Designing a minibinder against a Microbacteriaceae methyltransferase

The chemical problem at this site is to cover a nonpolar patch while accommodating the polar groups around it. A target helix presents glycine and alanines, flanked by prolines, a tyrosine and a leucine, with a glutamate and arginines nearby. The target is a Microbacteriaceae methyltransferase, possibly just one domain of it.

Target sequence: MMDNTGTWVAVGPAGAVGSIRRASDGFHVELYGRRGRGGTYPSLETAKGAVHAALGPLADRPEFRAH

Starting binder, 94 residues: SNLSEKELEEKIYEEKRDKFMAIAVYLIEEFLSPKEAFKVFKRIDRLFERASPKAVNRFMDRFFKALEEHIKNLKKVLKDLIRLIKEAEKEAAQ

Predicted starting complex, target first:
Amino acid sequence: MMDNTGTWVAVGPAGAVGSIRRASDGFHVELYGRRGRGGTYPSLETAKGAVHAALGPLADRPEFRAH
Amino acid sequence: SNLSEKELEEKIYEEKRDKFMAIAVYLIEEFLSPKEAFKVFKRIDRLFERASPKAVNRFMDRFFKALEEHIKNLKKVLKDLIRLIKEAEKEAAQ
Repeated sequence: MMDNTGTWVAVGPAGAVGSIRRASDGFHVELYGRRGRGGTYPSLETAKGAVHAALGPLADRPEFRAH
Repeated sequence: SNLSEKELEEKIYEEKRDKFMAIAVYLIEEFLSPKEAFKVFKRIDRLFERASPKAVNRFMDRFFKALEEHIKNLKKVLKDLIRLIKEAEKEAAQ
């Protein structure tokens, strides 16, 4: 049983860096600022990977907060 | 840290998996269209869902080993680039 709305906010050291929204066709990533394009991913895990990759694949992983 | 041995091993595995995913997404999206990338991500998802943790760990290790070999080659190219920059600077100063 899921209690969240299917939305996650990615938080880096300087604040929010993007968000993930679950929809019928996958997980939609939005990236804030000049961090690159968003996209649609088949799982939450790949969506989180996409946000992380946008910061730099070797950067520290952002925290993902469910809403 | 007060983590048990088991808890530490689980954390290491999860961190490895997180690192793998970021690198894999970065590489896949550099070379594939969004549509083709989505198909590859689904294959990774199925692998992570269906294979044992030991098999997934071996898969990730093989990927990292291949990546390390490519990075070694890129470092050689970087040395060439630095040399070429110096040569170009000398030419521009003539």

The binder meets the site with its first two helices. All structures here are models, and computation rather than experiment decides whether a mutation helps, harms or leaves binding alone. Each step is made from, and compared with, the best design so far. Target residues are labelled as such, and all others belong to the binder.

Step 1. Arg17 to His, Met21 to Lys and Val25 to Ala, all in helix 1, are together predicted to weaken binding greatly. Position 17 loses its salt bridge to target Glu45. Met21 lay against target Glu45 and Thr46, whereas lysine only grazes the surface. Val25 covered target Gly49, Ala50 and Ala53, but alanine reaches only Ala50. Phe48 also leaves target Glu45. Lost nonpolar coverage probably contributes, and the starting design stays.

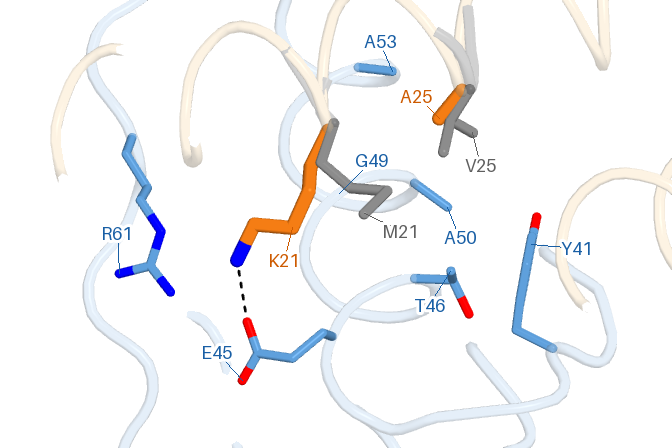
Val25 to Ala and Met21 to Lys near target Glu45, Thr46, Gly49, Ala50 and Ala53, with old side chains gray, new ones orange and target residues blue. These views use one predicted model apiece and draw its polar contacts as dashes; the description keeps to bonds found in a majority of the models.

Step 2. With Glu29 to Asn, Pro34 to Glu and Phe41 to Leu, the modelled interface improves. Asn29, in helix 1, keeps the hydrogen bond to target Tyr41, though not the packing against it. In helix 2, Glu34 hydrogen bonds to the backbone of target Thr40, where proline made no lasting contact, and Leu41 covers target Tyr41, Pro42 and Thr46 as phenylalanine did. The added hydrogen bond may help, but no mutation is isolated. All three carry forward.

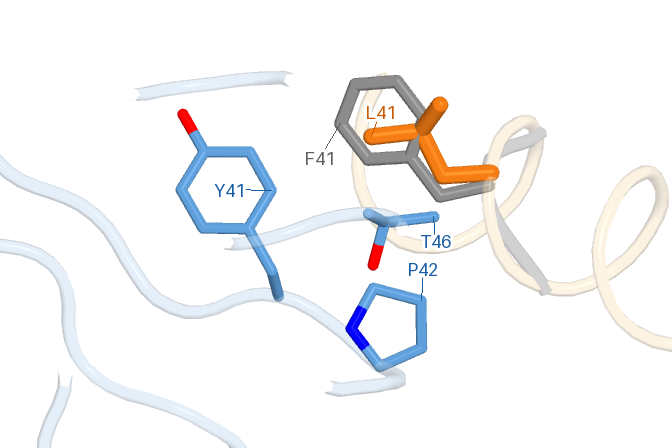
Phe41 to Leu beside target Tyr41, Pro42 and Thr46.

Step 3. Arg17 to Ser and Phe48 to Lys are predicted to strengthen binding. Ser17 replaces the salt bridge to target Glu45 with a hydrogen bond. Across in helix 2, Lys48 forms a salt bridge to that glutamate, where phenylalanine merely rested against it. Two polar partners plausibly suit a carboxylate better than an arginine and an aromatic ring do. Both mutations join the best design so far.

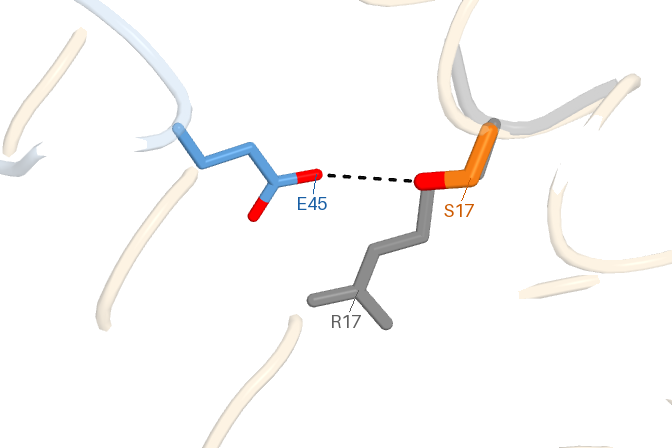
Arg17 to Ser beside target Glu45.

Step 4. After Val25 to Ile, Ile28 to Leu and Phe38 to Trp, the modelled interface deteriorates. Ile25 adds target Thr46 to the valine's contacts, and Trp38 retains those of phenylalanine with target Thr40, Tyr41 and Pro42. Position 28 loses only a faint touch on target Arg37. The contacts do not explain the decline, though the larger side chains may fit less comfortably. None is kept.

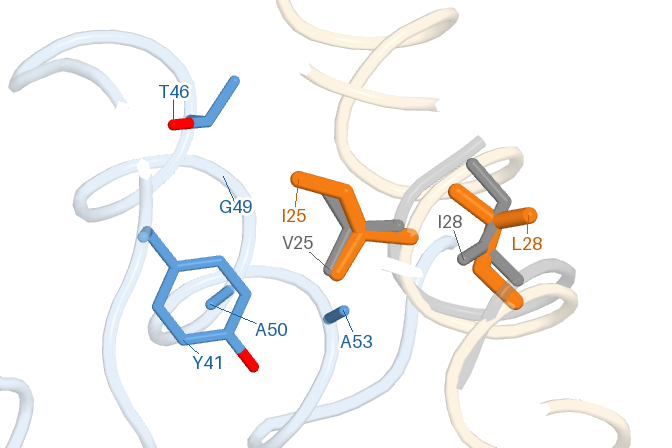
Val25 to Ile and Ile28 to Leu, with target Tyr41, Thr46, Gly49, Ala50 and Ala53.

Step 5. Ile23 to Val with Lys42 to Met is predicted to weaken binding. In helix 1, Ile23 only skimmed target Pro57 and Leu58, while valine settles against Pro57. In helix 2, methionine lies on target Pro42 just as lysine did. These contacts offer no clear reason for the loss, and the pair is dropped.

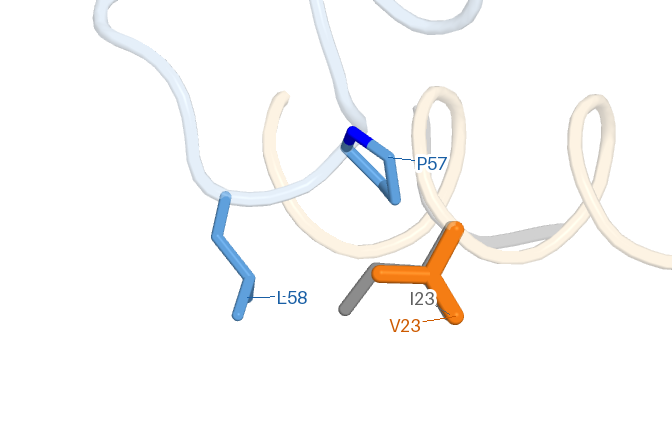
Ile23 to Val near target Pro57 and Leu58.

Step 6. Lys48 to Arg makes the modelled interface deteriorate. The charge is unchanged, yet arginine only brushes target Glu45 and the salt bridge is gone. Ser17 and Met21 lose their contacts with that glutamate too. The broad guanidinium group apparently fits this cluster less well than lysine's compact amine, so Lys48 stays.

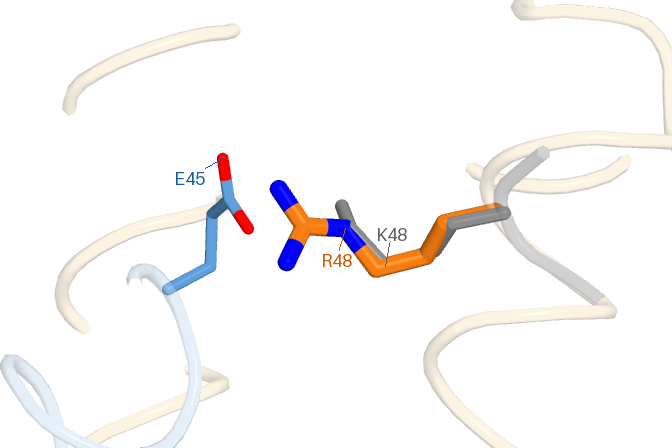
Lys48 to Arg beside target Glu45.

Step 7. Lys19 to Arg, in helix 1, leaves predicted binding about the same. Lysine had no persistent contact, whereas arginine hydrogen bonds to the backbone of target Pro57 and Ala59 and lies against target Leu58. The cost of ordering and desolvating a flexible side chain may cancel these gains. The mutation is not adopted.

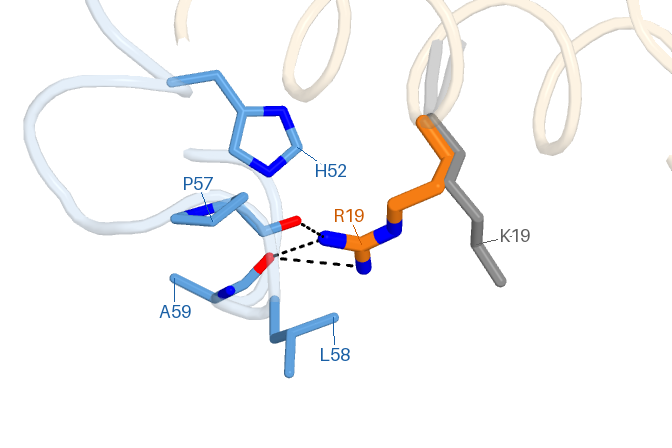
Lys19 to Arg near target Pro57, Leu58 and Ala59.

Step 8. The modelled interface deteriorates with Asn29 to Asp and Leu32 to Met. In the best design so far, Asn29 hydrogen bonds to target Arg37 and Tyr41, and Leu32, in the loop after helix 1, makes a backbone hydrogen bond to target Arg37. Asp29 holds only target Tyr41, and Met32 makes no lasting contact. Val25 also slips off target Ala53. Aspartate lacks the amide's hydrogen bond donor, which may matter here. Neither mutation is kept.

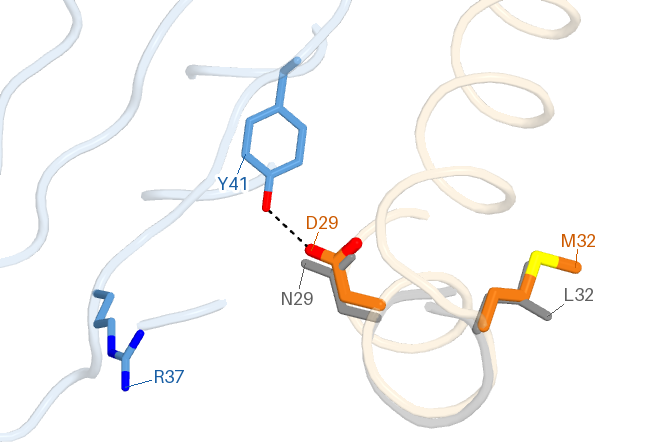
Asn29 to Asp and Leu32 to Met near target Arg37 and Tyr41.

Step 9. Ala22 to Trp and Asp45 to Ser are predicted to weaken binding sharply. In helix 1, Ala22 sat against target His52 and Pro57, while tryptophan contacts target His52 and Ala53. Tyr26 shifts from target Pro57 to Ala53, Val25 loses target Ala53, and Glu34 loses its hydrogen bond. Ser45, in helix 2, preserves the bond to target Ser43 and removes a negative charge near target Glu45. Crowding by tryptophan therefore seems the likelier cause. Both are discarded.

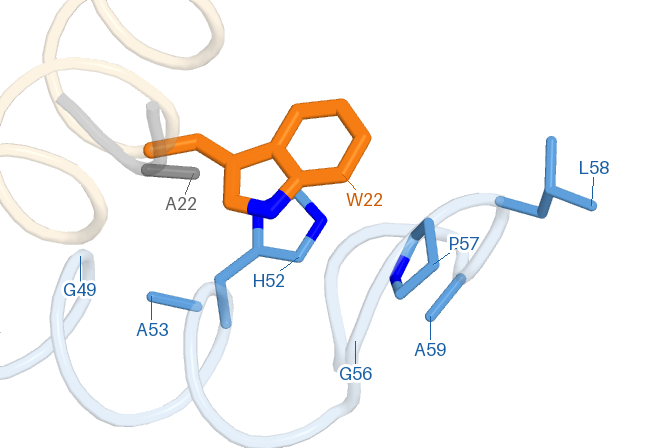
Ala22 to Trp near target His52, Ala53 and Pro57.

Step 10. With Ile28 to Tyr and Asn29 to Asp, the modelled interface deteriorates severely. Tyrosine finds no stable partner where isoleucine grazed target Arg37. Asp29 again keeps target Tyr41 but loses Arg37, and the backbone bond from Leu32 disappears. Tyr26 replaces Val25 against target Ala53. The repeated pattern casts suspicion on Asp29, although it is never tested alone. The pair is set aside.

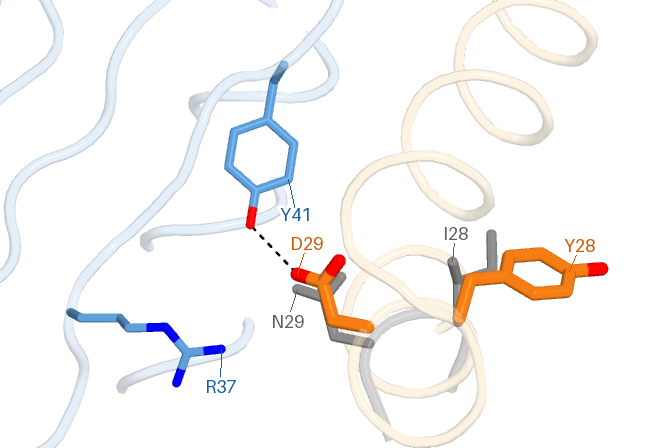
Asn29 to Asp and Ile28 to Tyr near target Arg37 and Tyr41.

Step 11. Val25 to Leu is predicted to weaken binding. Leucine keeps target Gly49 and Ala50 but trades Ala53 for Tyr41, and Asn29 loses its hold on target Arg37. Since the alanine and isoleucine variants also fared worse, albeit alongside other mutations, valine appears to match this shallow patch best. It remains in place.

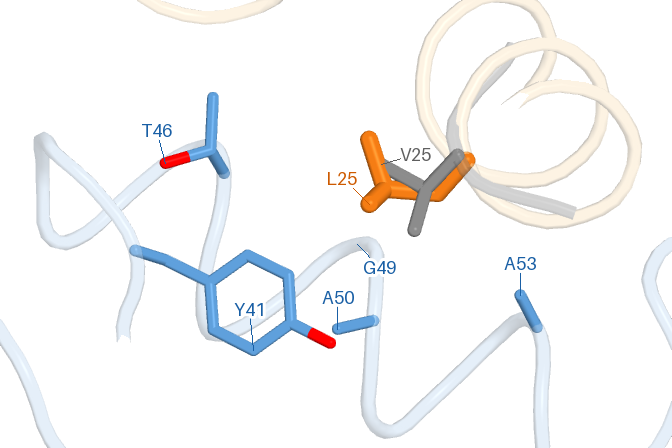
Val25 to Leu among target Tyr41, Gly49, Ala50 and Ala53.

Step 12. The modelled interface is no better or worse after Asp18 to Glu, Lys19 to Arg and Lys39 to Arg. Glu18, in helix 1, keeps the packing and salt bridge with target Arg61, suggesting that either acid can serve. Arg19 hydrogen bonds to the backbone of target Pro57, Leu58 and Ala59, again without evident benefit. Position 39, in helix 2, has no regular partner either way. Nothing carries forward.

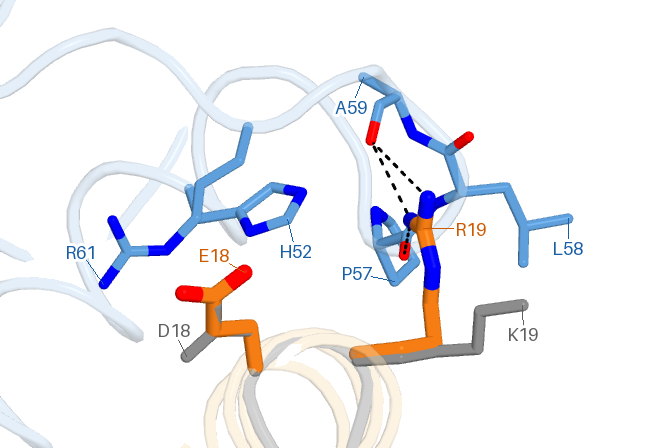
Asp18 to Glu and Lys19 to Arg near target Pro57, Leu58, Ala59 and Arg61.

Step 13. Leu67 to Phe, in helix 3, is predicted to strengthen binding. Leucine had no sustained contact with the target, and phenylalanine just reaches target Leu58. So light a touch hardly explains the gain, and the ring may also support the binder's own helices. Phe67 enters the best design so far.

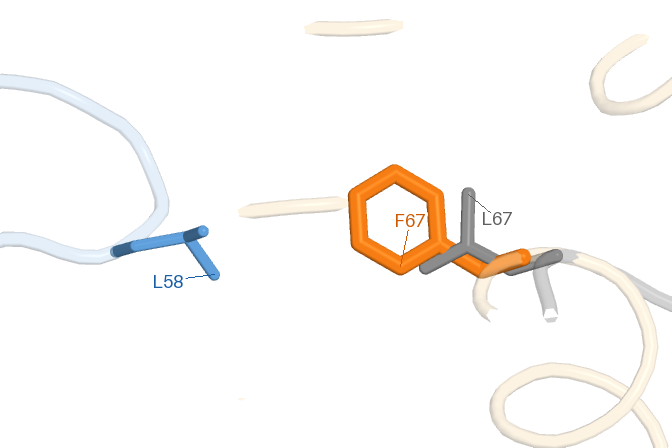
Leu67 to Phe near target Leu58.

Step 14. Ser33 to Thr has no appreciable effect on predicted binding. Both small hydroxyl side chains make only glancing contact with target Arg37 from the binder's loop, so the extra methyl group seems to offer little. Serine is retained.

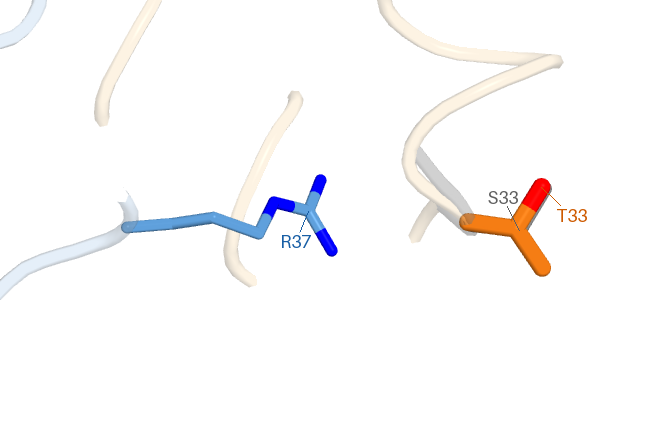
Ser33 to Thr near target Arg37.

Step 15. With Glu34 to Asp and Lys42 to Gln, the modelled interface holds roughly level. The shorter Asp34 no longer bonds to the backbone of target Thr40, while Gln42 keeps the contact with target Pro42. Asn29 and Leu32 also lose contacts with target Arg37. The unchanged outcome suggests that these links along the target loop are not individually essential. Neither mutation is adopted.

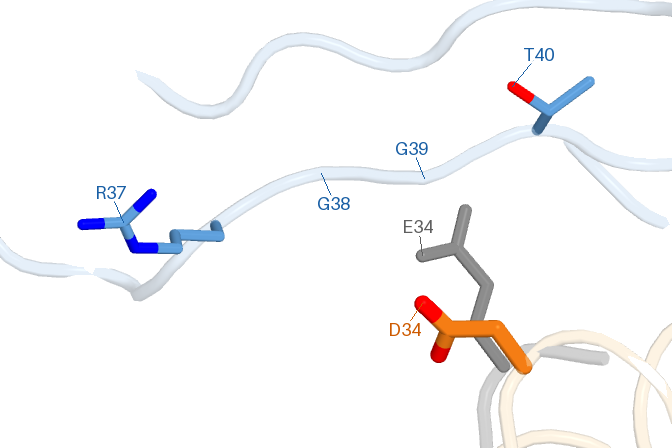
Glu34 to Asp near target Arg37, Gly38, Gly39 and Thr40.

Step 16. Asp18 to Val, Glu34 to Gln and Lys48 to Asp are predicted to weaken binding greatly. Val18 still touches target Arg61 but cannot form the salt bridge. Gln34 preserves the bond to target Thr40 and adds contact with target Gly39. Asp48 no longer engages target Glu45, and Ser17 and Met21 lose it as well. Removing both salt bridges and bringing an acid near that glutamate probably accounts for the decline. All three are rejected.

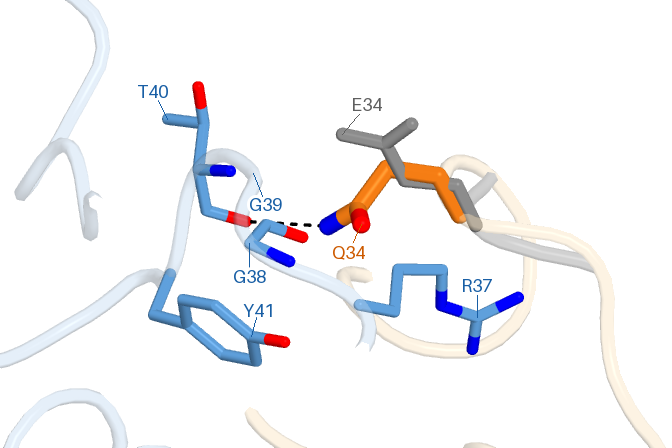
Glu34 to Gln near target Gly39 and Thr40.

The best design overall comes from step 13 and carries Arg17 to Ser, Glu29 to Asn, Pro34 to Glu, Phe41 to Leu, Phe48 to Lys and Leu67 to Phe. It is predicted to bind far better than the start, with a confidently modelled interface.

Final sequence: SNLSEKELEEKIYEEKSDKFMAIAVYLINEFLSEKEAFKVLKRIDRLKERASPKAVNRFMDRFFKAFEEHIKNLKKVLKDLIRLIKEAEKEAAQ

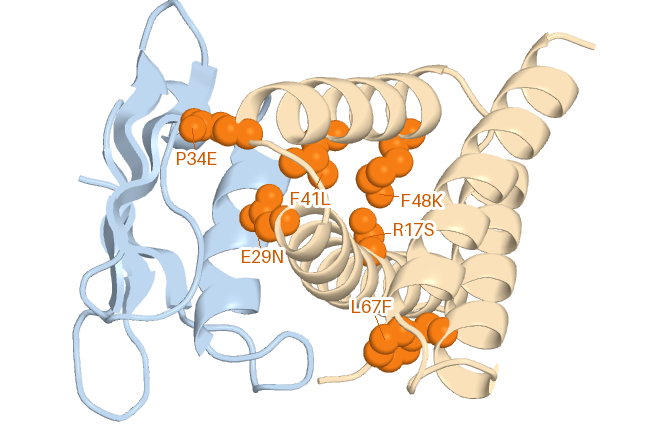
The final complex, with the target pale blue, the binder pale orange and side chains that differ from the start as orange spheres.

The predictions favor a closely fitted nonpolar centre: Val25 over target Gly49, Ala50 and Ala53, a small Ala22 beside target His52, and Met21 against target Glu45 and Thr46. Phe38 and Leu41 cover target Tyr41 and Pro42, while Ile23 and Tyr26 meet target Leu58 and Pro57. Phenylalanine is preferred to leucine at position 67.

Around that centre, the models favor Lys48 and Ser17 as partners for target Glu45, an acid at position 18 for target Arg61, and a neutral amide at position 29 beside target Arg37 and Tyr41. They argue against arginine at 48 and leucine at 25, each tested alone. Evidence from combined mutations also discourages bulk at 22, other resizing at 25, and aspartate at 29 or 48. Extra hydrogen bonds from position 19 bring no predicted gain.